# Recognition of a DUF6894 family protein by a helical minibinder

The target was a DUF6894 family protein from *Roseomonas elaeocarpi*; the sequence used may be one domain of a longer protein.

Target sequence: MPLYYFDTIAGSGLIRDAIGMDYPDDGTARREAIAALPNIAADELPDGDLRIFSVIVRNDKERAIFIADLTLTGRWLR

The starting binder was an 88-residue helical minibinder.

Starting binder sequence: SNLSRKERLKIAFEDLEEAKEEFKKYMKEGDATGAIAVIRKVLEGISEFLGEKAPKAIKAMSQAVMEGKSIKEIEKYFEEIRRELESQ

Backbone model:
């Protein structure tokens, strides 16, 4: 199975995946990246009205092949 | 937090310029994740001056990095953001 790497970008930082995980194909790695976002978002402290959390999938050739974003925006209605 | 809006705006200009230099460094290294992280950090940090333009710019610039656009092509977004700050 091909090796994939999952880098995380959240508010204050970047976490590069140096270990990787084996998946059957790109589509499976994509689904895992999307599935990771809720936990990343839940761990961040509140900070302003804009928050974007991303997971970037890199393949075994170090190429970024997929990005998933989870975006929170807020606004006052008054 | 105790800074005036004018002082925060001056810092926003400085942060934007610094971010542009870091972005170019990551792009030259072929580091898409680093480049996107720099874009994210600066635009979230100055979003009080950008409003809804901040998430739109983050999305557009991140897509451009993932599509392999050149440094010069993406610098145009930094110039648009600079003009938005100038209008404040």
């Amino acid at each position: 199975m091909p090796l994939y790497y999952f880098d995380t970008i959240a508010g204050s930082g970047l976490i590069r995946d140096a270990i990787g995980m084996d998946y059957p194909d790109d589509g499976t790695a994509r689904r895992e990246a999307i599935a990771a976002l809720p936990n990343i978002a839940a761990d961040e402290l509140p900070d302003g009205d804009l928050r974007i959390f991303s997971v970037i999938v890199r393949n075994d050739k170090e190429r970024a092949i997929f990005i998933a974003d989870l975006t929170l925006t807020g606004r006052w209605l008054r | 937090s105790n800074l005036s809006r004018k002082e925060r705006l001056k810092i926003a200009f400085e942060d934007l310029e610094e971010a542009k230099e870091e972005f170019k460094k990551y792009m030259k290294e072929g580091d898409a994740t680093g480049a996107i992280a720099v874009i994210r950090k600066v635009l979230e940090g100055i979003s009080e001056f950008l409003g809804e333009k901040a998430p739109k710019a983050i999305k557009a610039m991140s897509q451009a990095v993932m599509e392999g656009k050149s440094i010069k092509e993406i610098e145009k977004y930094f110039e648009e953001i600079r003009r938005e700050l100038e209008s404040q």

Every structure and outcome below was computed, not measured: the effect of each mutation was inferred from how a structure prediction model scored the interface.

In the starting model, the binder laid two helices and a loop against the target's strands. Binder D31, in the loop before helix 2, formed a salt bridge with target R16. Along helix 2, T33 hydrogen-bonded to target D7, while I36 and A37 packed against a greasy patch that included target I9, L14, I56 and I67. Further along, R40 paired with target D69, and E44 hydrogen-bonded to the backbone of target I52. Helix 3 added P55 against target L50, I58 against target I52, and M66 against target A64, I65, F66 and I67. The interface therefore had an oily center with polar and charged contacts around it.

Each candidate below was compared with the baseline, meaning the best design so far. A mutation was carried forward only if its candidate became the new baseline.

## 1. G34H

Evaluated G34H. This candidate was predicted to bind more weakly than the baseline, which stayed as it was. Binder G34, on helix 2, made only slight contact with target L14 and R16. The histidine that replaced it could not be placed with confidence, so its contacts explain little. One inference is that this closely approached spot had little room for a side chain.

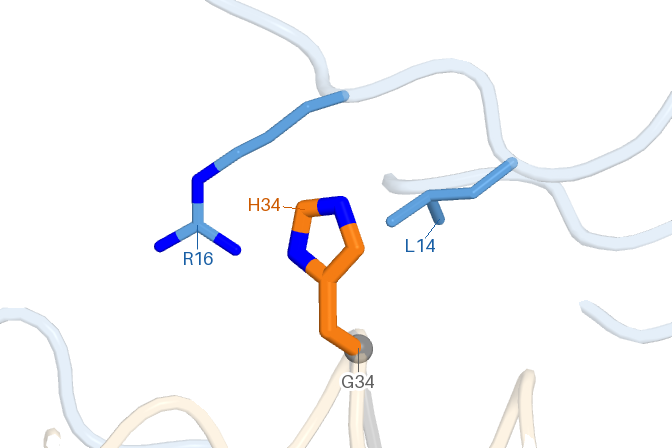
Close-up of G34H, with the old side chain in gray, the new one in orange and target residues L14 and R16 in blue. The close-ups each come from a single predicted structure, whose polar contacts are dashed; the discussion ignores those that don't recur across predictions.

## 2. D31Y

Here D31Y is examined. Predicted binding to the target was greatly diminished by it, and the baseline was kept. Binder D31, in the loop leading into helix 2, had held target R16 through a salt bridge. Tyrosine carries no negative charge and cannot replace that pairing, and its modelled position was uncertain. Loss of the charge attraction is the likely reason for the fall.

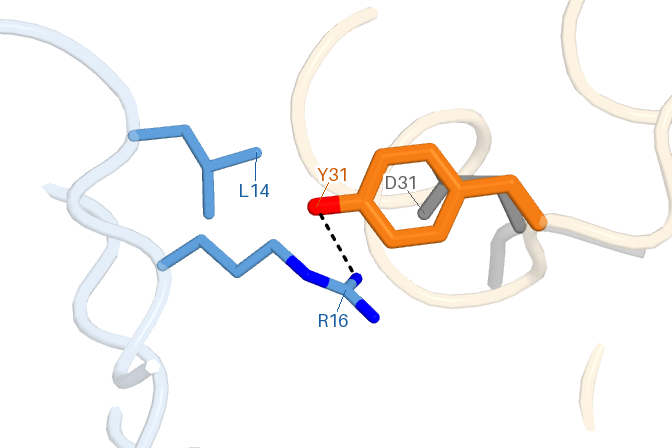
Close-up of D31Y beside target residues L14 and R16.

## 3. K41F

Predicted engagement of the target by the K41F variant intensified, and this candidate became the new baseline. Binder K41, on helix 2, had made no steady contact with the target. In its place, F41 packed against target I9 and G13. The gain probably came from burying a large nonpolar ring against a nonpolar part of the target, where the lysine had contributed nothing visible.

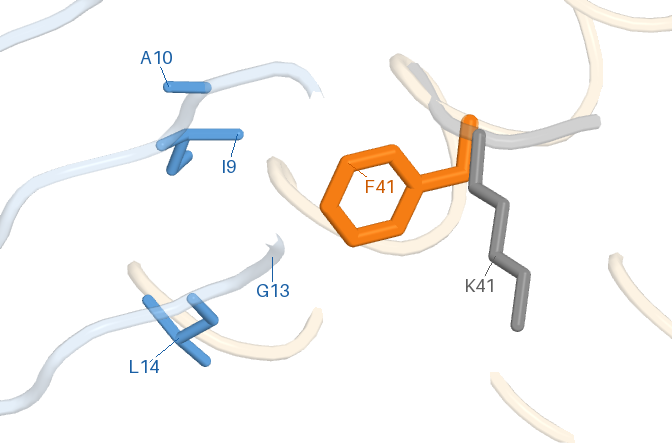
Close-up of K41F, with target residues I9, A10, G13 and L14.

## 4. D31E

Evaluated D31E, on the baseline now carrying K41F. This candidate was predicted to bind far more weakly, and the baseline did not change. Glutamate keeps the negative charge of aspartate, and the model still showed a salt bridge between binder E31 and target R16. The listed contacts therefore do not explain the loss. Glutamate's side chain is one carbon longer, so the loop may have tolerated the extra length poorly, but that is only an inference.

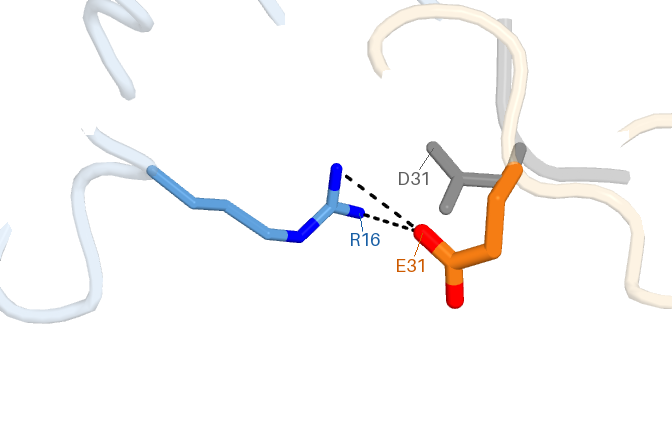
Close-up of D31E, with target residue R16.

## 5. M66W

Here M66W is examined. Predicted binding was diminished by it, and the baseline stayed in place. Binder M66, on helix 3, had packed against target A64, I65, F66 and I67. W66 touched A64 and I56 instead. Elsewhere, binder E44 and S47 gained packing on target L50, but binder I36 lost its contacts with target I9 and I67. The bulky, rigid ring probably fitted this surface less well than the flexible methionine.

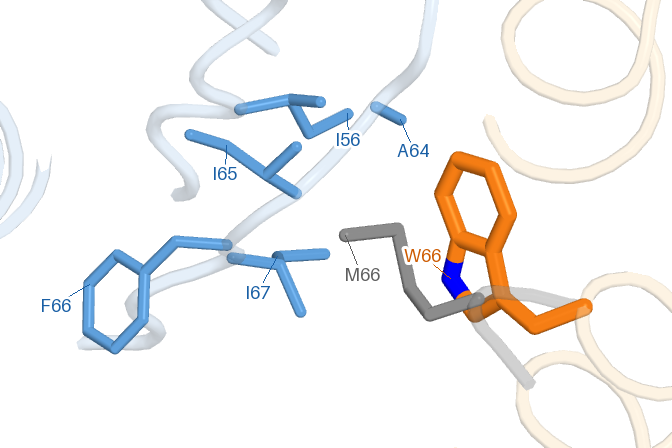
Close-up of M66W, with target residues I56, A64, I65, F66 and I67.

## 6. G34Y

Predicted engagement of the target by the G34Y variant waned, so the baseline was retained. Unlike the slight contact made by binder G34, Y34 packed clearly against target L14 and R16. At the same time, binder I36 lost its packing on target I9. New contact at position 34 did not bring a predicted gain, which suggests that the added bulk disturbed the fit nearby.

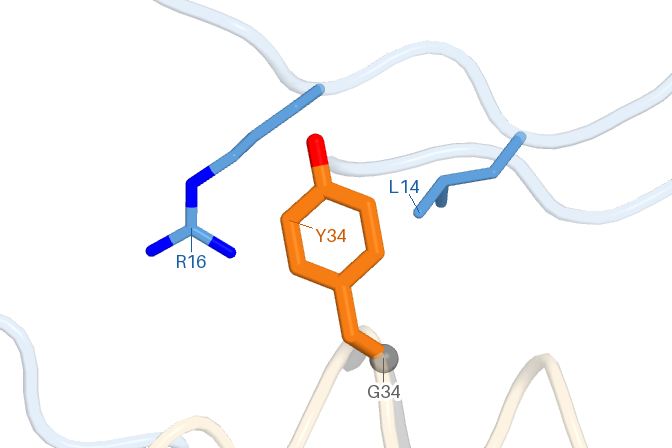
Close-up of G34Y, with target residues L14 and R16.

## 7. E44Y

Evaluated E44Y. This candidate was predicted to bind far more weakly than the baseline, which was kept. Binder E44, on helix 2, had hydrogen-bonded through its side chain to the backbone of target I52. Tyrosine is bulkier and uncharged, and the model gave it no dependable position. The likely cost was the loss of glutamate's hydrogen bond, with nothing clear to replace it.

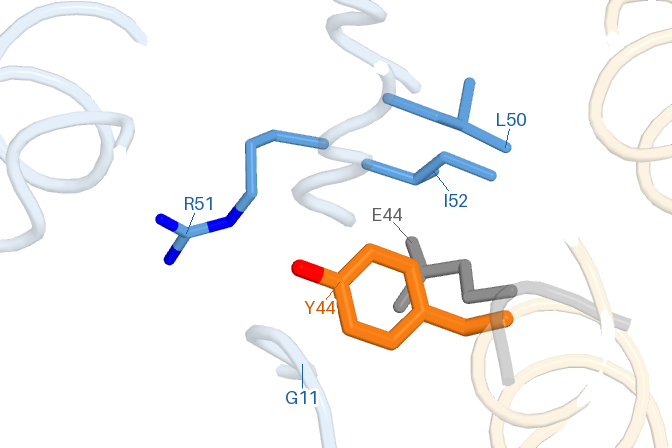
Close-up of E44Y, with target residues G11, L50, R51 and I52.

## 8. M66Y

Here M66Y is examined. Predicted binding to the target was greatly diminished by it, and the baseline stood. Y66 kept packing on target A64 and I67 but lost the contacts that binder M66 had made with I65 and F66. Binder I36 also lost its packing on target I9, I56 and I67. As with tryptophan at this position, a rigid aromatic ring seems to have suited the surface less well than methionine.

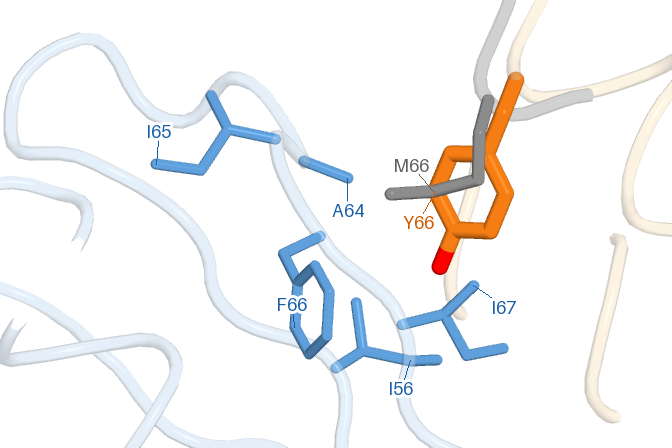
Close-up of M66Y, with target residues I56, A64, I65, F66 and I67.

## 9. A37K

Predicted engagement of the target by the A37K variant waned sharply, and the baseline was unchanged. Binder A37, on helix 2, had packed against target I9 and L14, and K37 still touched both. Binder E44 even gained a salt bridge with target R51 and packing on L50 and R51. These additions did not rescue the candidate. A long, charged side chain was probably a poor match for two greasy neighbors.

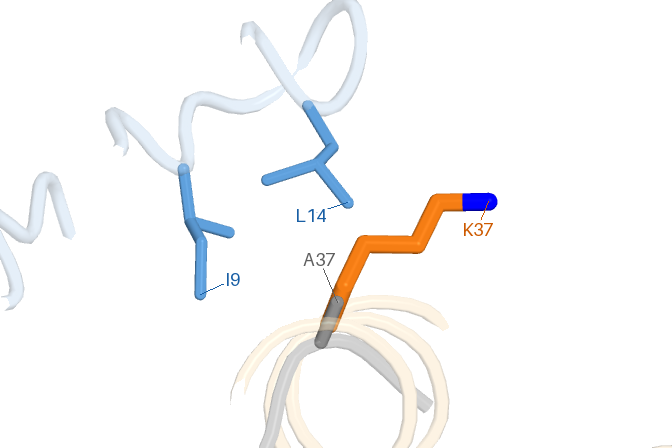
Close-up of A37K, with target residues I9 and L14.

## 10. E44R

Evaluated E44R. This candidate was predicted to bind more weakly than the baseline, which remained in use. The mutation removed the hydrogen bond from binder E44 to the backbone of target I52. It also put a positive charge close to target R51, which is positive too. Repulsion between the like charges probably added to the loss.

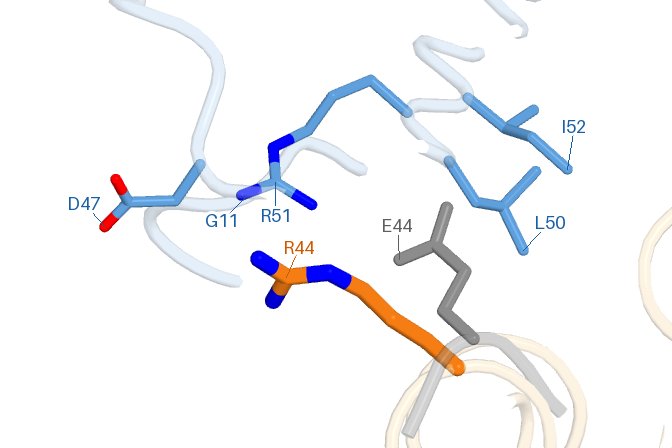
Close-up of E44R, with target residues G11, D47, L50, R51 and I52.

## 11. I36M

Here I36M is examined. Predicted binding was diminished by it, and the baseline was kept. Binder I36, on helix 2, had packed against target I9, I56 and I67; M36 retained only the contact with I56. Both side chains are nonpolar, so greasiness alone was not enough. The compact, branched isoleucine probably filled this part of the patch better than the longer, unbranched methionine.

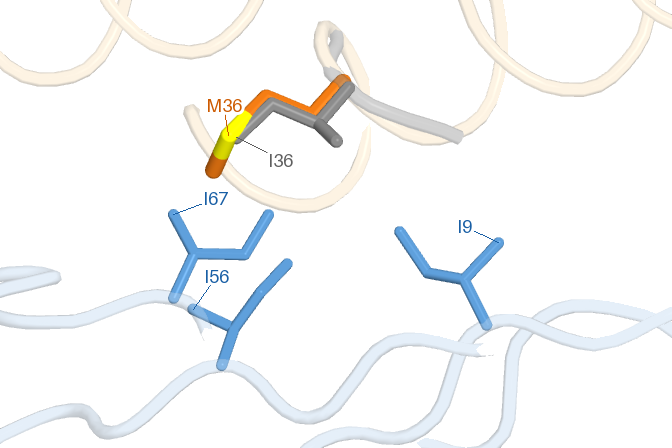
Close-up of I36M, with target residues I9, I56 and I67.

## 12. T33S

Predicted engagement of the target by the T33S variant intensified, and the baseline now carried K41F+T33S. Binder T33, near the start of helix 2, had hydrogen-bonded to target D7 and packed on D7, L14 and I56. S33 kept the hydrogen bond and the packing on D7 and L14, but lost contact with I56. The contacts do not account for the gain. They show only that the smaller residue preserved the polar link.

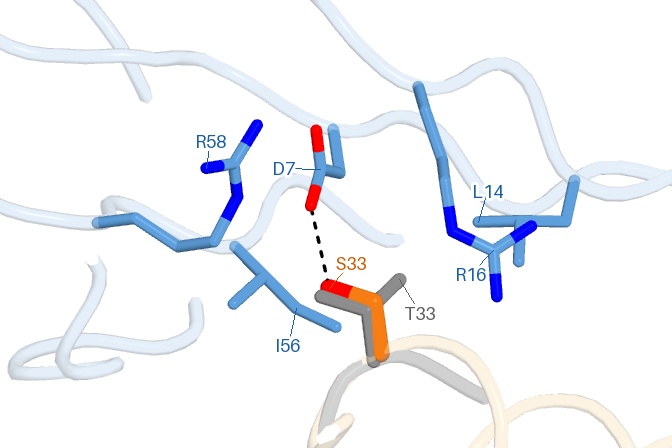
Close-up of T33S, with target residues D7, L14, R16, I56 and R58.

## 13. R40I

Evaluated R40I. This candidate was predicted to bind more strongly than the baseline and replaced it, giving K41F+T33S+R40I. Binder R40, on helix 2, had packed on target I9 and I52, hydrogen-bonded to S54 and the backbone of I52, and formed a salt bridge with D69. I40 kept only the packing, while binder S47 gained contact with target L50. A nonpolar side chain probably suited the isoleucine neighbors well enough to outweigh the lost polar contacts.

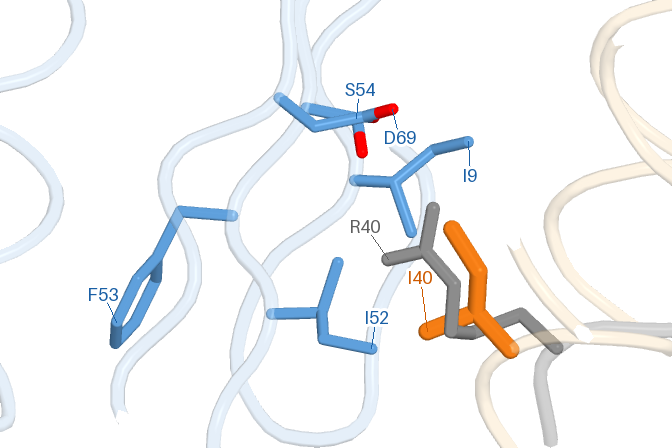
Close-up of R40I, with target residues I9, I52, F53, S54 and D69.

## 14. G34D

Here G34D is examined. Predicted binding was greatly diminished by it, and the baseline held. D34 packed on target L14 and formed a salt bridge with target R16, so its charge was well matched to its partner. The candidate still fell far behind. As with histidine and tyrosine, the likeliest common problem was having a side chain at all where glycine has none.

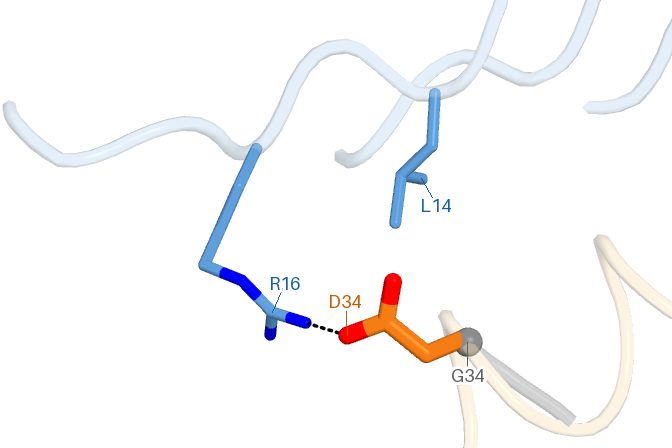
Close-up of G34D, with target residues L14 and R16.

## 15. S47K

Predicted engagement of the target by the S47K variant waned, and the baseline was not replaced. Binder S47, on helix 2, had packed against target L50. K47 gave up that contact and hydrogen-bonded to the backbone of target D49 instead. The exchange was evidently unfavorable in the model, perhaps because a long, charged side chain suited the nonpolar leucine less well than small serine.

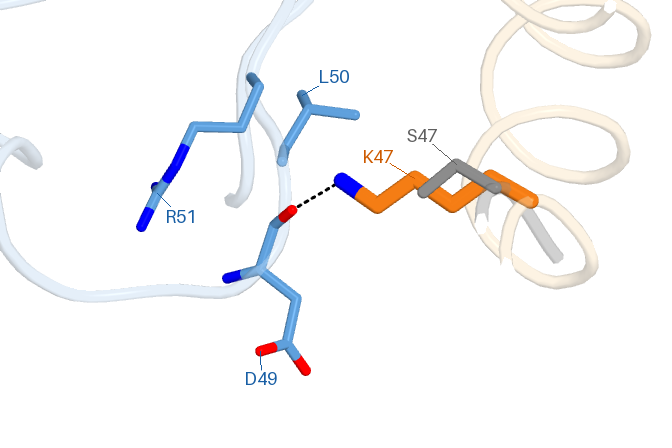
Close-up of S47K, with target residues D49, L50 and R51.

## 16. A37Q

Evaluated A37Q. This candidate was predicted to bind far more weakly than the baseline, which was left unchanged. Binder A37 had packed on target I9 and L14, whereas Q37 had no reliably modelled position. Glutamine is uncharged, so charge cannot be the whole problem at this position. Like lysine, however, it is larger and more polar than alanine, which probably suited the greasy surroundings poorly.

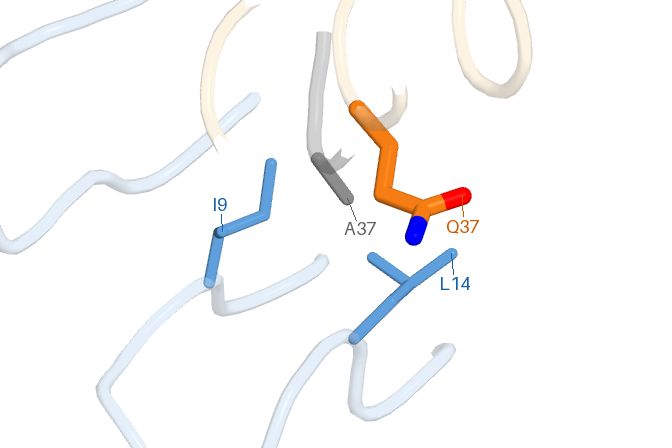
Close-up of A37Q, with target residues I9 and L14.

## The final complex

The best design carried K41F+T33S+R40I, and its predicted binding was far stronger than that of the starting binder.

Final binder sequence: SNLSRKERLKIAFEDLEEAKEEFKKYMKEGDASGAIAVIIFVLEGISEFLGEKAPKAIKAMSQAVMEGKSIKEIEKYFEEIRRELESQ

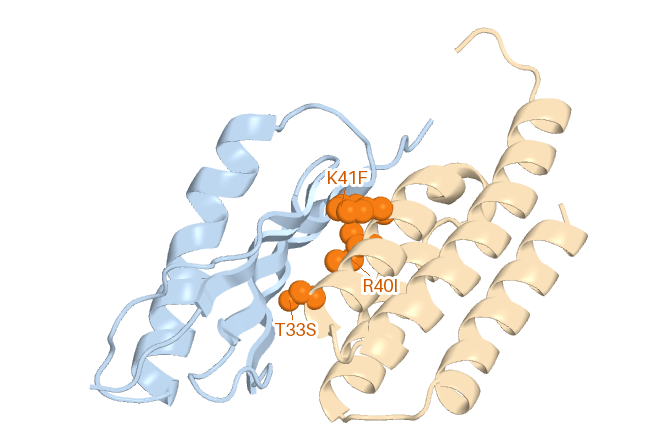
The whole final complex, with the target in pale blue, the binder in pale orange and the side chains that differ from the start shown as orange spheres.

## What this target wants from a binder

The predictions favor a helix that lays nonpolar side chains across target I9, L14, I52, I56 and I67. Isoleucine at binder positions 36 and 40 and phenylalanine at 41 served this surface, while position 37 favored small, nonpolar alanine over lysine or glutamine. On helix 3, flexible methionine at 66 was preferred to either aromatic tested. P55 and I58 also touched the target but were never varied, so their importance remains open.

The polar edge was more selective. Aspartate at 31 was favored opposite target R16, and glutamate's failure there shows that matching charge was not sufficient. Serine at 33 kept the link to target D7, and glutamate at 44 suited the backbone of target I52, near positively charged R51. Small serine at 47 was preferred to lysine beside target L50.

The predictions advise against any side chain tested at position 34, polar bulk at 37 and positive charge at 44. They also caution against counting contacts: several candidates gained a salt bridge or new packing and still fell behind, while R40I lost polar contacts and moved ahead.